Q: How does a binder grip a surface where greasy and aromatic side chains sit among charged ones? Covering the first kind is favorable, but taking water away from the second has a cost. That is the problem on UPF0122 protein IAB59_05715, from the Terrabacteria group.

The target sequence is MEELVYYTILYDIYGSLLTEKQKDYFEEYYFKNLSLSELANKYNISRNAIHKQIKETIKRLENYEDNLHLAKKNEMLENIITNISDEELKRKLQEVISL

The starting minibinder, 89 residues long, is SPRPGGQPLSEEQREAVRAHIEELFRQLIDASRSRGDDEIVRRLEAIRAAFRAGSAEVMAELDAVERVIAPALKKKLKRTKRLYRALQQ

Here is the predicted structure of the unmutated complex.
């Protein structure tokens, strides 16, 4: 899986567990495509400090997934749901993924 | 290590992101159909067609459908928007 796609999935699941600063840096870097230099200027800290914060944020997201497996579980449920013809059961399982 | 932001996606990466956006549309349409949300299905199908055609209206249409889509599907729609925005870079 391409890394941007994967980090978007992890952020959708675990992003609310990050600090506001971690969320701001992550979103601006990956979703708004600001460079490390642009972020450093915006927040008045070094490029290395921004890069370190983003790397620590990625590590935190990956540690959540390594322990909780919610992204993997949702992927498995989506594969199961694909083969279900019962629309009410499918809707119920889709609600589980949404939690 | 993670890919740094501010770097353009390679053509290979762009194709992988497009393929995932296609899968997200499939899941959103399937879920909306299962909920009986026929108007939402029709709008999502139109947005997917616009996406395939390279239309400039895709983001505006994603924004509009997000306001009315079932709450259970909003995260998946937001992920679709984020990935689409990344393709526009």
């Amino acid at each position: 899986m391409e890394e941007l796609v994967y980090y978007t999935i992890l952020y959708d699941i675990y992003g609310s567990l990050l600090t506001e600063k971690q969320k701001d840096y992550f979103e601006e870097y990956y979703f708004k495509n600001l460079s490390l230099s642009e972020l450093a200027n915006k927040y008045n800290i070094s490029r290395n400090a921004i890069h370190k914060q983003i790397k620590e944020t990625i590590k935190r997201l990956e540690n959540y997934e390594d322990n909780l497996h919610l992204a993997k579980k949702n992927e498995m449920l989506e594969n199961i749901i694909t083969n279900i013809s019962d629309e009410e059961l499918k809707r119920k399982l889709q609600e589980v993924i949404s939690l | 290590s993670p890919r740094p932001g501010g770097q353009p996606l390679s053509e290979e990466q762009r194709e992988a992101v497009r393929a995932h956006i296609e899968e997200l549309f499939r899941q959103l349409i399937d879920a909306s159909r299962s909920r009986g949300d026929d108007e939402i299905v029709r709008r999502l199908e139109a947005i997917r067609a616009a996406f395939r055609a390279g239309s400039a209206e895709v983001m505006a249409e994603l924004d509009a459908v997000e306001r009315v889509i079932a709450p259970a599907l909003k995260k998946k729609l937001k992920r679709t928007k984020r990935l689409y925005r990344a393709l526009q870079q």

A: We can compare each mutant with the baseline, meaning the best design so far. All structures and effects here come from computational prediction, with nothing measured in a lab.

Q: What does His20→Ala + Leu83→Phe do?

A: Predicted affinity decreases sharply. In the baseline, His20 in helix 1 rests on target Val5, and Leu83 in helix 4 lies against target Leu4, Val5 and Thr8. The mutant cannot be placed reliably. Removing bulk at one spot and adding it at another may spoil the fit to this largely nonpolar patch, but the effects cannot be separated.

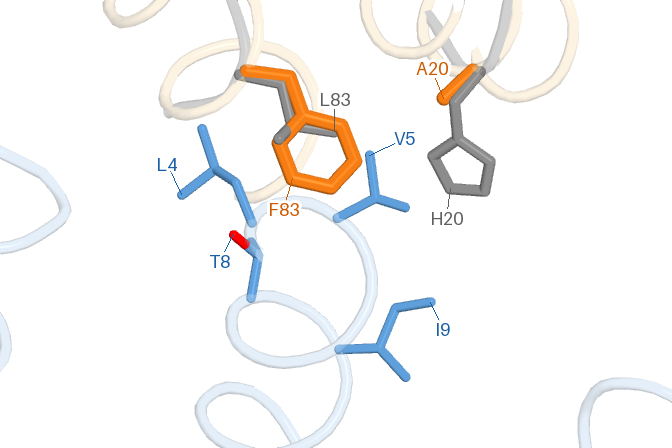
His20→Ala + Leu83→Phe laid onto the earlier pose, with old side chains gray, new ones orange, and target Leu4, Val5, Thr8 and Ile9 blue. The close-ups each come from a single predicted structure, whose polar contacts are dashed; a bond that most other predictions lack is treated as absent in the text.

Q: And Arg3→Pro, in the binder's N-terminal loop?

A: It is predicted to be neutral. The backbone hydrogen bond from Arg3 to target Glu3 disappears, and proline finds no lasting partner. Binder Leu9 also replaces Leu83 against target Leu4. The starting design remains the baseline.

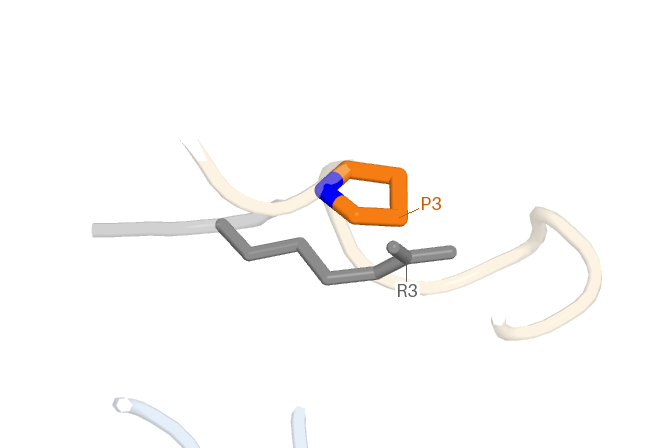
Arg3→Pro, with the old binder laid onto the new pose and no target residue near enough to draw.

Q: What about Gly6→Asn in the same loop?

A: Predicted affinity holds level, so the mutation is not kept. A backbone hydrogen bond to target Asn33 gives way to packing against target Ser35, apparently an even trade.

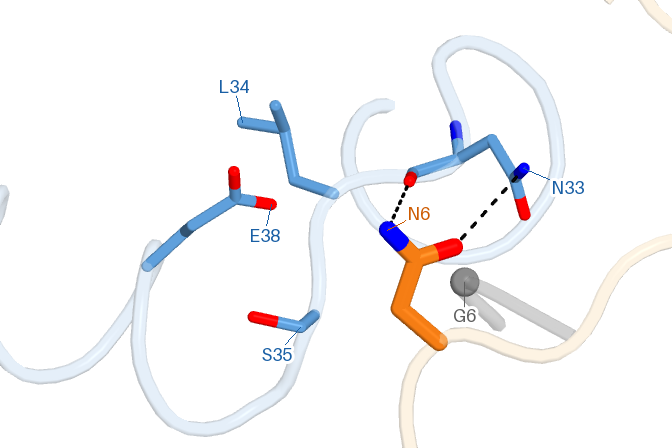
Gly6→Asn beside target Asn33, Leu34, Ser35 and Glu38.

Q: How does Gln13→Asp + Arg79→Gln fare?

A: The modelled interaction gets much weaker. Gln13 in helix 1 hydrogen-bonds to target Glu2, while Arg79 in helix 4 lies along target Thr8 and Ile9 and forms a salt bridge with Asp12. The mutant has no trustworthy pose. Aspartate could repel Glu2, and glutamine has no charge to offer Asp12, so either mutation might be responsible.

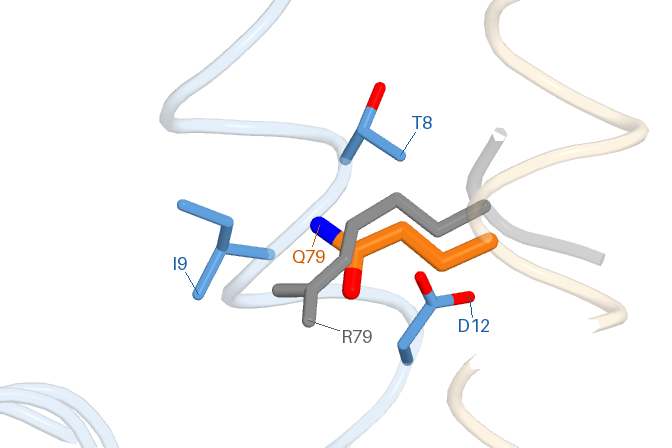
Arg79→Gln with target Thr8, Ile9 and Asp12.

Q: What happens with Ala86→Val, in helix 4?

A: Predicted affinity increases, and this becomes the baseline. Alanine only grazes target Leu4, whereas valine settles against target Phe31, whose backbone also gains a hydrogen bond from binder Gln89. Covering an aromatic ring with a larger nonpolar group seems to outweigh the losses: hydrogen bonds from binder Ser34 and Ala72 to target Glu87 and Ser98, and binder Leu83's contact with Leu4.

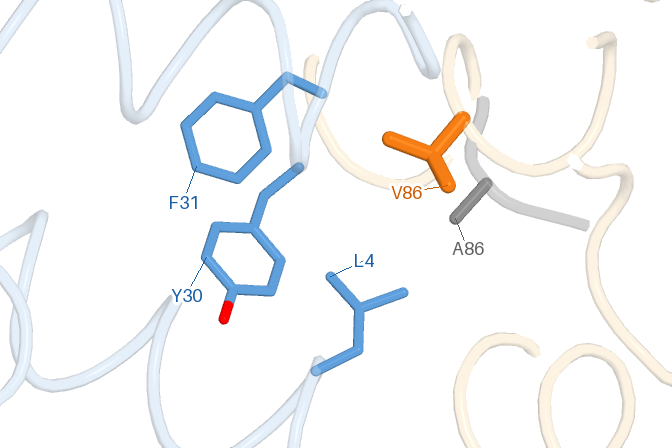
Ala86→Val near target Leu4, Tyr30 and Phe31.

Q: And Val17→Ile + Ala72→Tyr?

A: The pair is predicted to be neutral and is left behind. In helix 1, either residue at 17 only brushes target Leu4 and Val5. Tyr72 in helix 4 spreads over target Gln94, Glu95 and Ser98, and binder Asp30 and Ser34 gain contacts nearby. Covering such polar residues may cost as much in lost hydration as it returns.

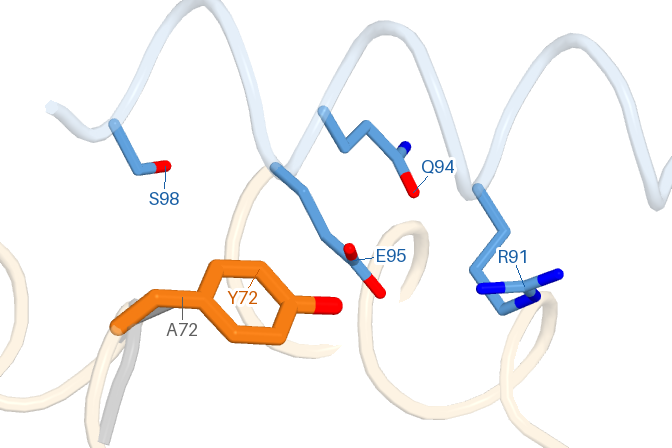
Ala72→Tyr with target Arg91, Gln94, Glu95 and Ser98.

Q: What comes of Gly5→Gln, in the loop?

A: The modelled interaction is about as strong as before, so glycine stays. In this baseline it skims target Ser35. Glutamine hydrogen-bonds to target Asn33, and binder Ser34 regains target Glu87, but these bonds may merely replace ones made with water.

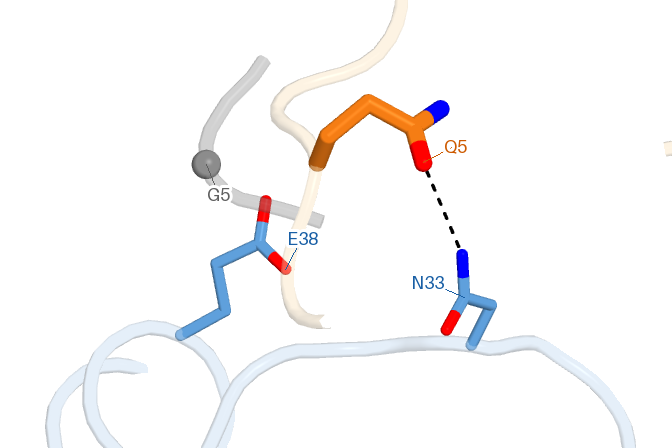
Gly5→Gln near target Asn33 and Glu38.

Q: And next door, Pro4→Arg?

A: This is expected to enhance affinity, and it joins Val86 in the baseline. Pro4 has no persistent contact by this stage. Arginine reaches target Leu4, Tyr29, Tyr30 and Asn33, and hydrogen-bonds to Asn33. Its long chain and flat, charged tip plausibly suit a patch where aromatic rings adjoin polar groups.

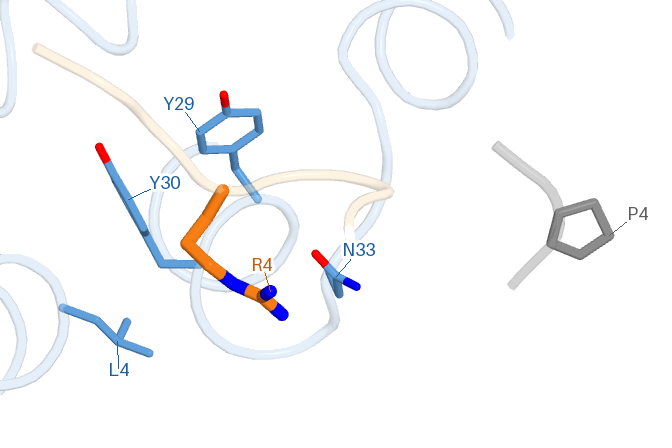
Pro4→Arg among target Leu4, Tyr29, Tyr30 and Asn33, with the old binder laid onto the new pose.

Q: What does Ala16→Val do in helix 1?

A: It is predicted to be strongly deleterious. Alanine sits against target Glu2; valine meets target Met1 instead, and binder Gln13 loses its hydrogen bond to Glu2. The branched side chain may be too bulky for that arrangement. A new contact between binder Ser34 and target Arg91 does not compensate.

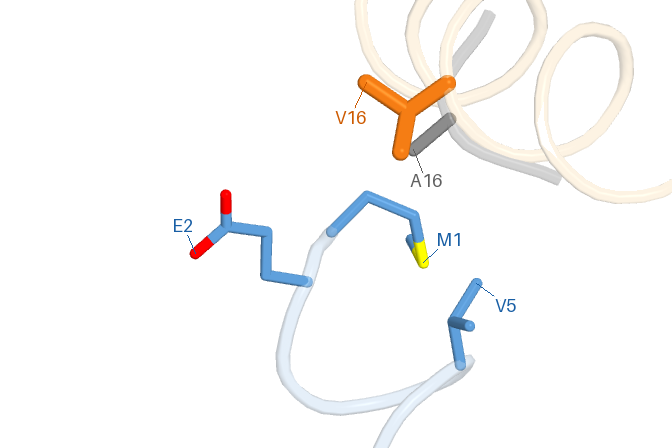
Ala16→Val beside target Met1, Glu2 and Val5.

Q: How about Pro8→Thr, in the loop?

A: Predicted affinity decreases. Proline has only glancing contact with target Asn33 and threonine has none that lasts, but binder Arg4 loses its packing against target Tyr29. Proline restricts the backbone, so it may help hold the loop in position.

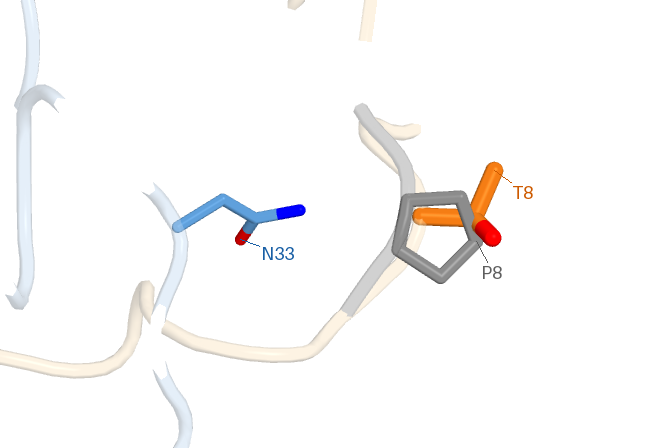
Pro8→Thr near target Asn33.

Q: What is the effect of Gln13→His + Leu83→Thr?

A: A large drop in affinity is predicted. His13 lies against target Met1, giving up glutamine's hydrogen bond to Glu2, and the shorter, more polar Thr83 loses leucine's contact with target Thr8. Hydrogen bonds from binder Gly6 and Gln7 to target Asn33, and from binder Gln89 to target Phe31, also vanish, though binder His20 gains target Ile9. Neither mutation can be blamed alone.

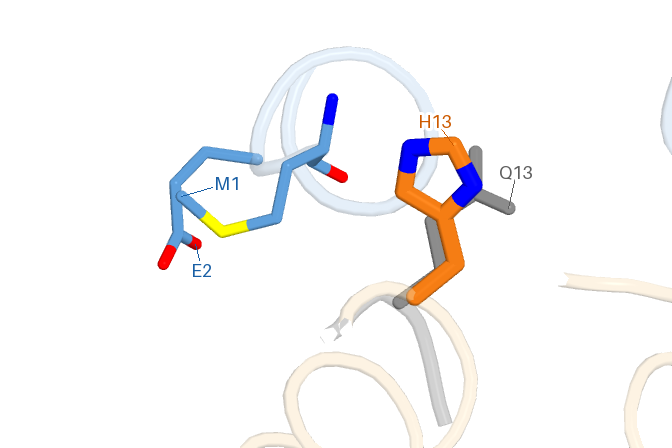
Gln13→His with target Met1 and Glu2.

Q: And Pro2→Gln + Arg4→Asn, both in the loop?

A: The modelled interaction gets weaker. Position 2 swaps faint contact with target Tyr29 and Tyr30 for faint contact with His51. Asn4 merely brushes target Tyr29, Asn33 and Leu36, while binder His20 again picks up target Ile9. Losing arginine's reach is the likelier cause, although this pair does not isolate it.

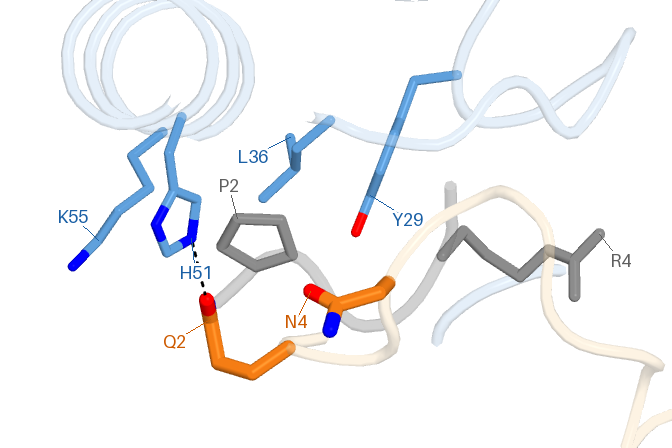
Pro2→Gln + Arg4→Asn near target Tyr29, Leu36, His51 and Lys55, with the old binder laid onto the new pose.

Q: Where does Gln27→Tyr + Arg79→Asn lead?

A: It is expected to reduce affinity greatly. Tyr27 in helix 1 keeps glutamine's contact with target Glu78, but neighboring Arg26 loses its hydrogen bond to target Thr82. Asn79 hardly reaches target Thr8 and lacks the salt bridge to Asp12. Binder His20 gains target Ile9 here too. The lost charge pairing is a plausible cause, though tyrosine may contribute.

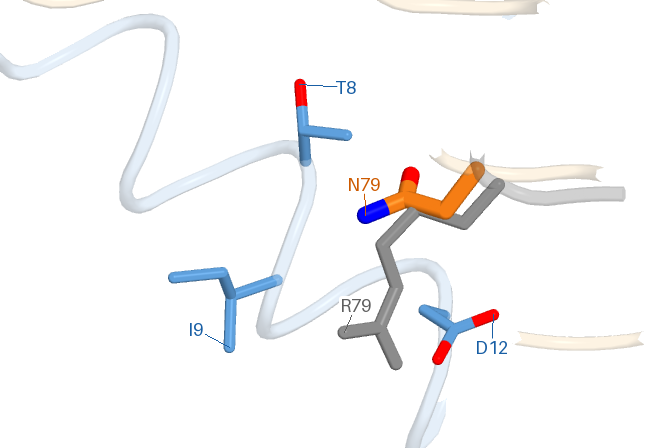
Arg79→Asn with target Thr8, Ile9 and Asp12.

Q: What about Gln7→Glu?

A: Predicted affinity is essentially unchanged, and Gln7 stays. This loop position's backbone hydrogen bond to target Asn33 fades to a light touch, suggesting that the bond is dispensable.

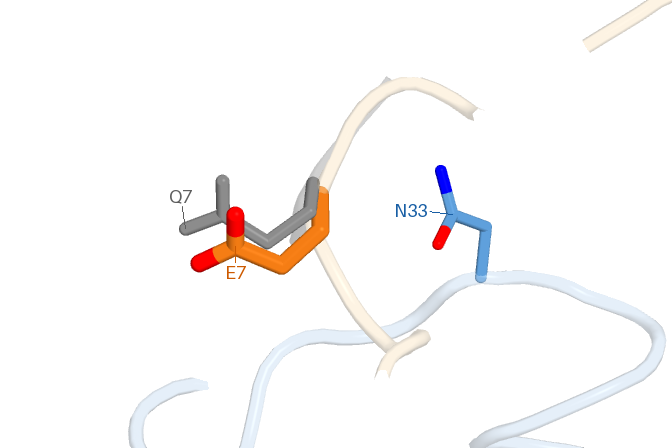
Gln7→Glu beside target Asn33.

Q: And Ala72→Ser, in helix 4?

A: It is predicted to be neutral and is not adopted. Both small side chains just skim target Ser98. Binder Arg4 loses its hydrogen bond to target Asn33, which hints that its packing matters more than that bond.

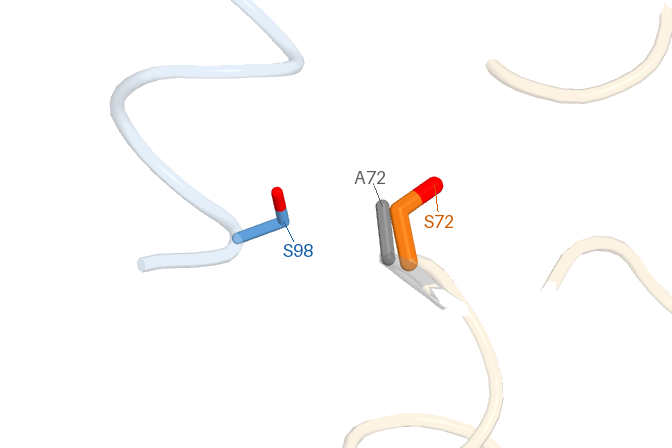
Ala72→Ser near target Ser98.

Q: How does Arg3→Pro + Thr80→Ile turn out?

A: The modelled interaction gets stronger, and both mutations enter the baseline. Loop position 3 shifts from grazing target Tyr29 to grazing Glu3, and neither residue at 80, in helix 4, holds a target contact. Binder His20 gains target Ile9, but it does so in deleterious mutants too, so the contacts do not explain the result. Proline might stiffen the loop, or isoleucine stabilize the helix. Arg3→Pro alone is neutral on the starting design, but that different background leaves the credit unsettled.

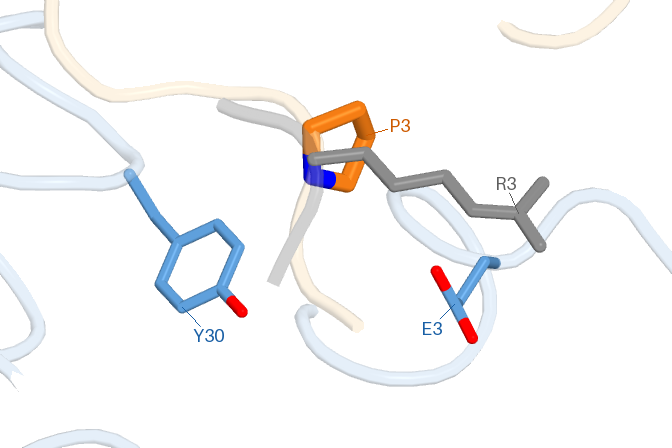
Arg3→Pro near target Glu3 and Tyr30, with the old binder laid onto the new pose.

Q: What does Gln27→Tyr + Arg82→Phe do?

A: Predicted affinity decreases steeply. In the baseline, Gln27 rests on target Glu78, while Arg82 in helix 4 pairs with target Asp12 and leans on Phe31. No dependable pose emerges for the mutant. Phenylalanine cannot replace the salt bridge, but Tyr27 also appears in another strongly deleterious pair, so it remains a suspect.

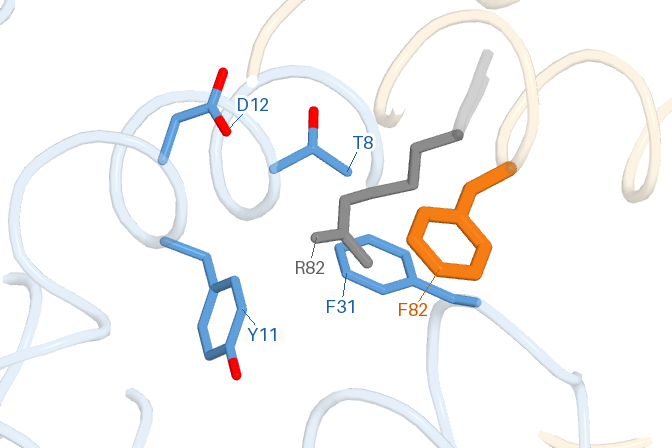
Arg82→Phe with target Thr8, Tyr11, Asp12 and Phe31.

Q: Which design is best overall?

A: The one carrying Arg3→Pro + Pro4→Arg + Thr80→Ile + Ala86→Val. Its predicted affinity is far above that of the start, and its interface is modelled with confidence.

Its sequence is SPPRGGQPLSEEQREAVRAHIEELFRQLIDASRSRGDDEIVRRLEAIRAAFRAGSAEVMAELDAVERVIAPALKKKLKRIKRLYRVLQQ

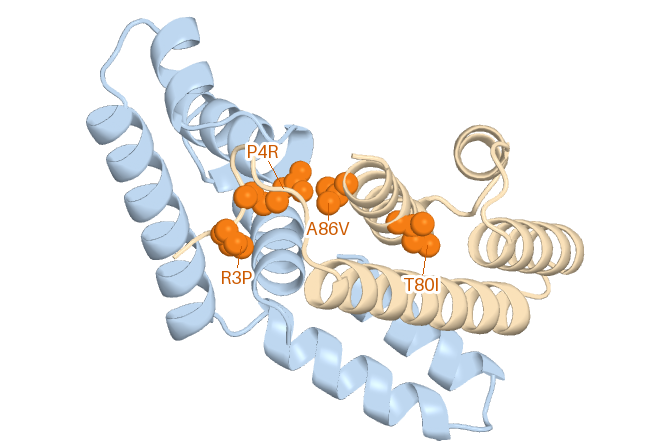
The final complex, with the target pale blue, the binder pale orange, and side chains that differ from the start as orange spheres.

Q: So what does this target want from a binder?

A: The predictions favor covering its aromatic patch, with arginine at binder position 4 against target Tyr29, Tyr30 and Asn33, and a compact nonpolar valine at 86 against target Phe31. They also favor a small alanine at 16, beside target Glu2, and proline at 8 in the loop. Single mutations support each of these choices.

Paired mutations suggest, less firmly, keeping binder Arg79 and Arg82 as positive partners for target Asp12, Gln13 as a neutral hydrogen-bond donor to target Glu2, and His20 and Leu83 against target Val5, Ile9 and Thr8. Binder Pro3 and Ile80 are favored together, for unclear reasons.

The predictions argue against adding bulk at 16, removing the charges facing target Asp12, resizing the side chain at 83 and, possibly, placing tyrosine at 27. Extra contacts from binder positions 5 and 72 bring no predicted gain, so a new contact is not in itself an improvement.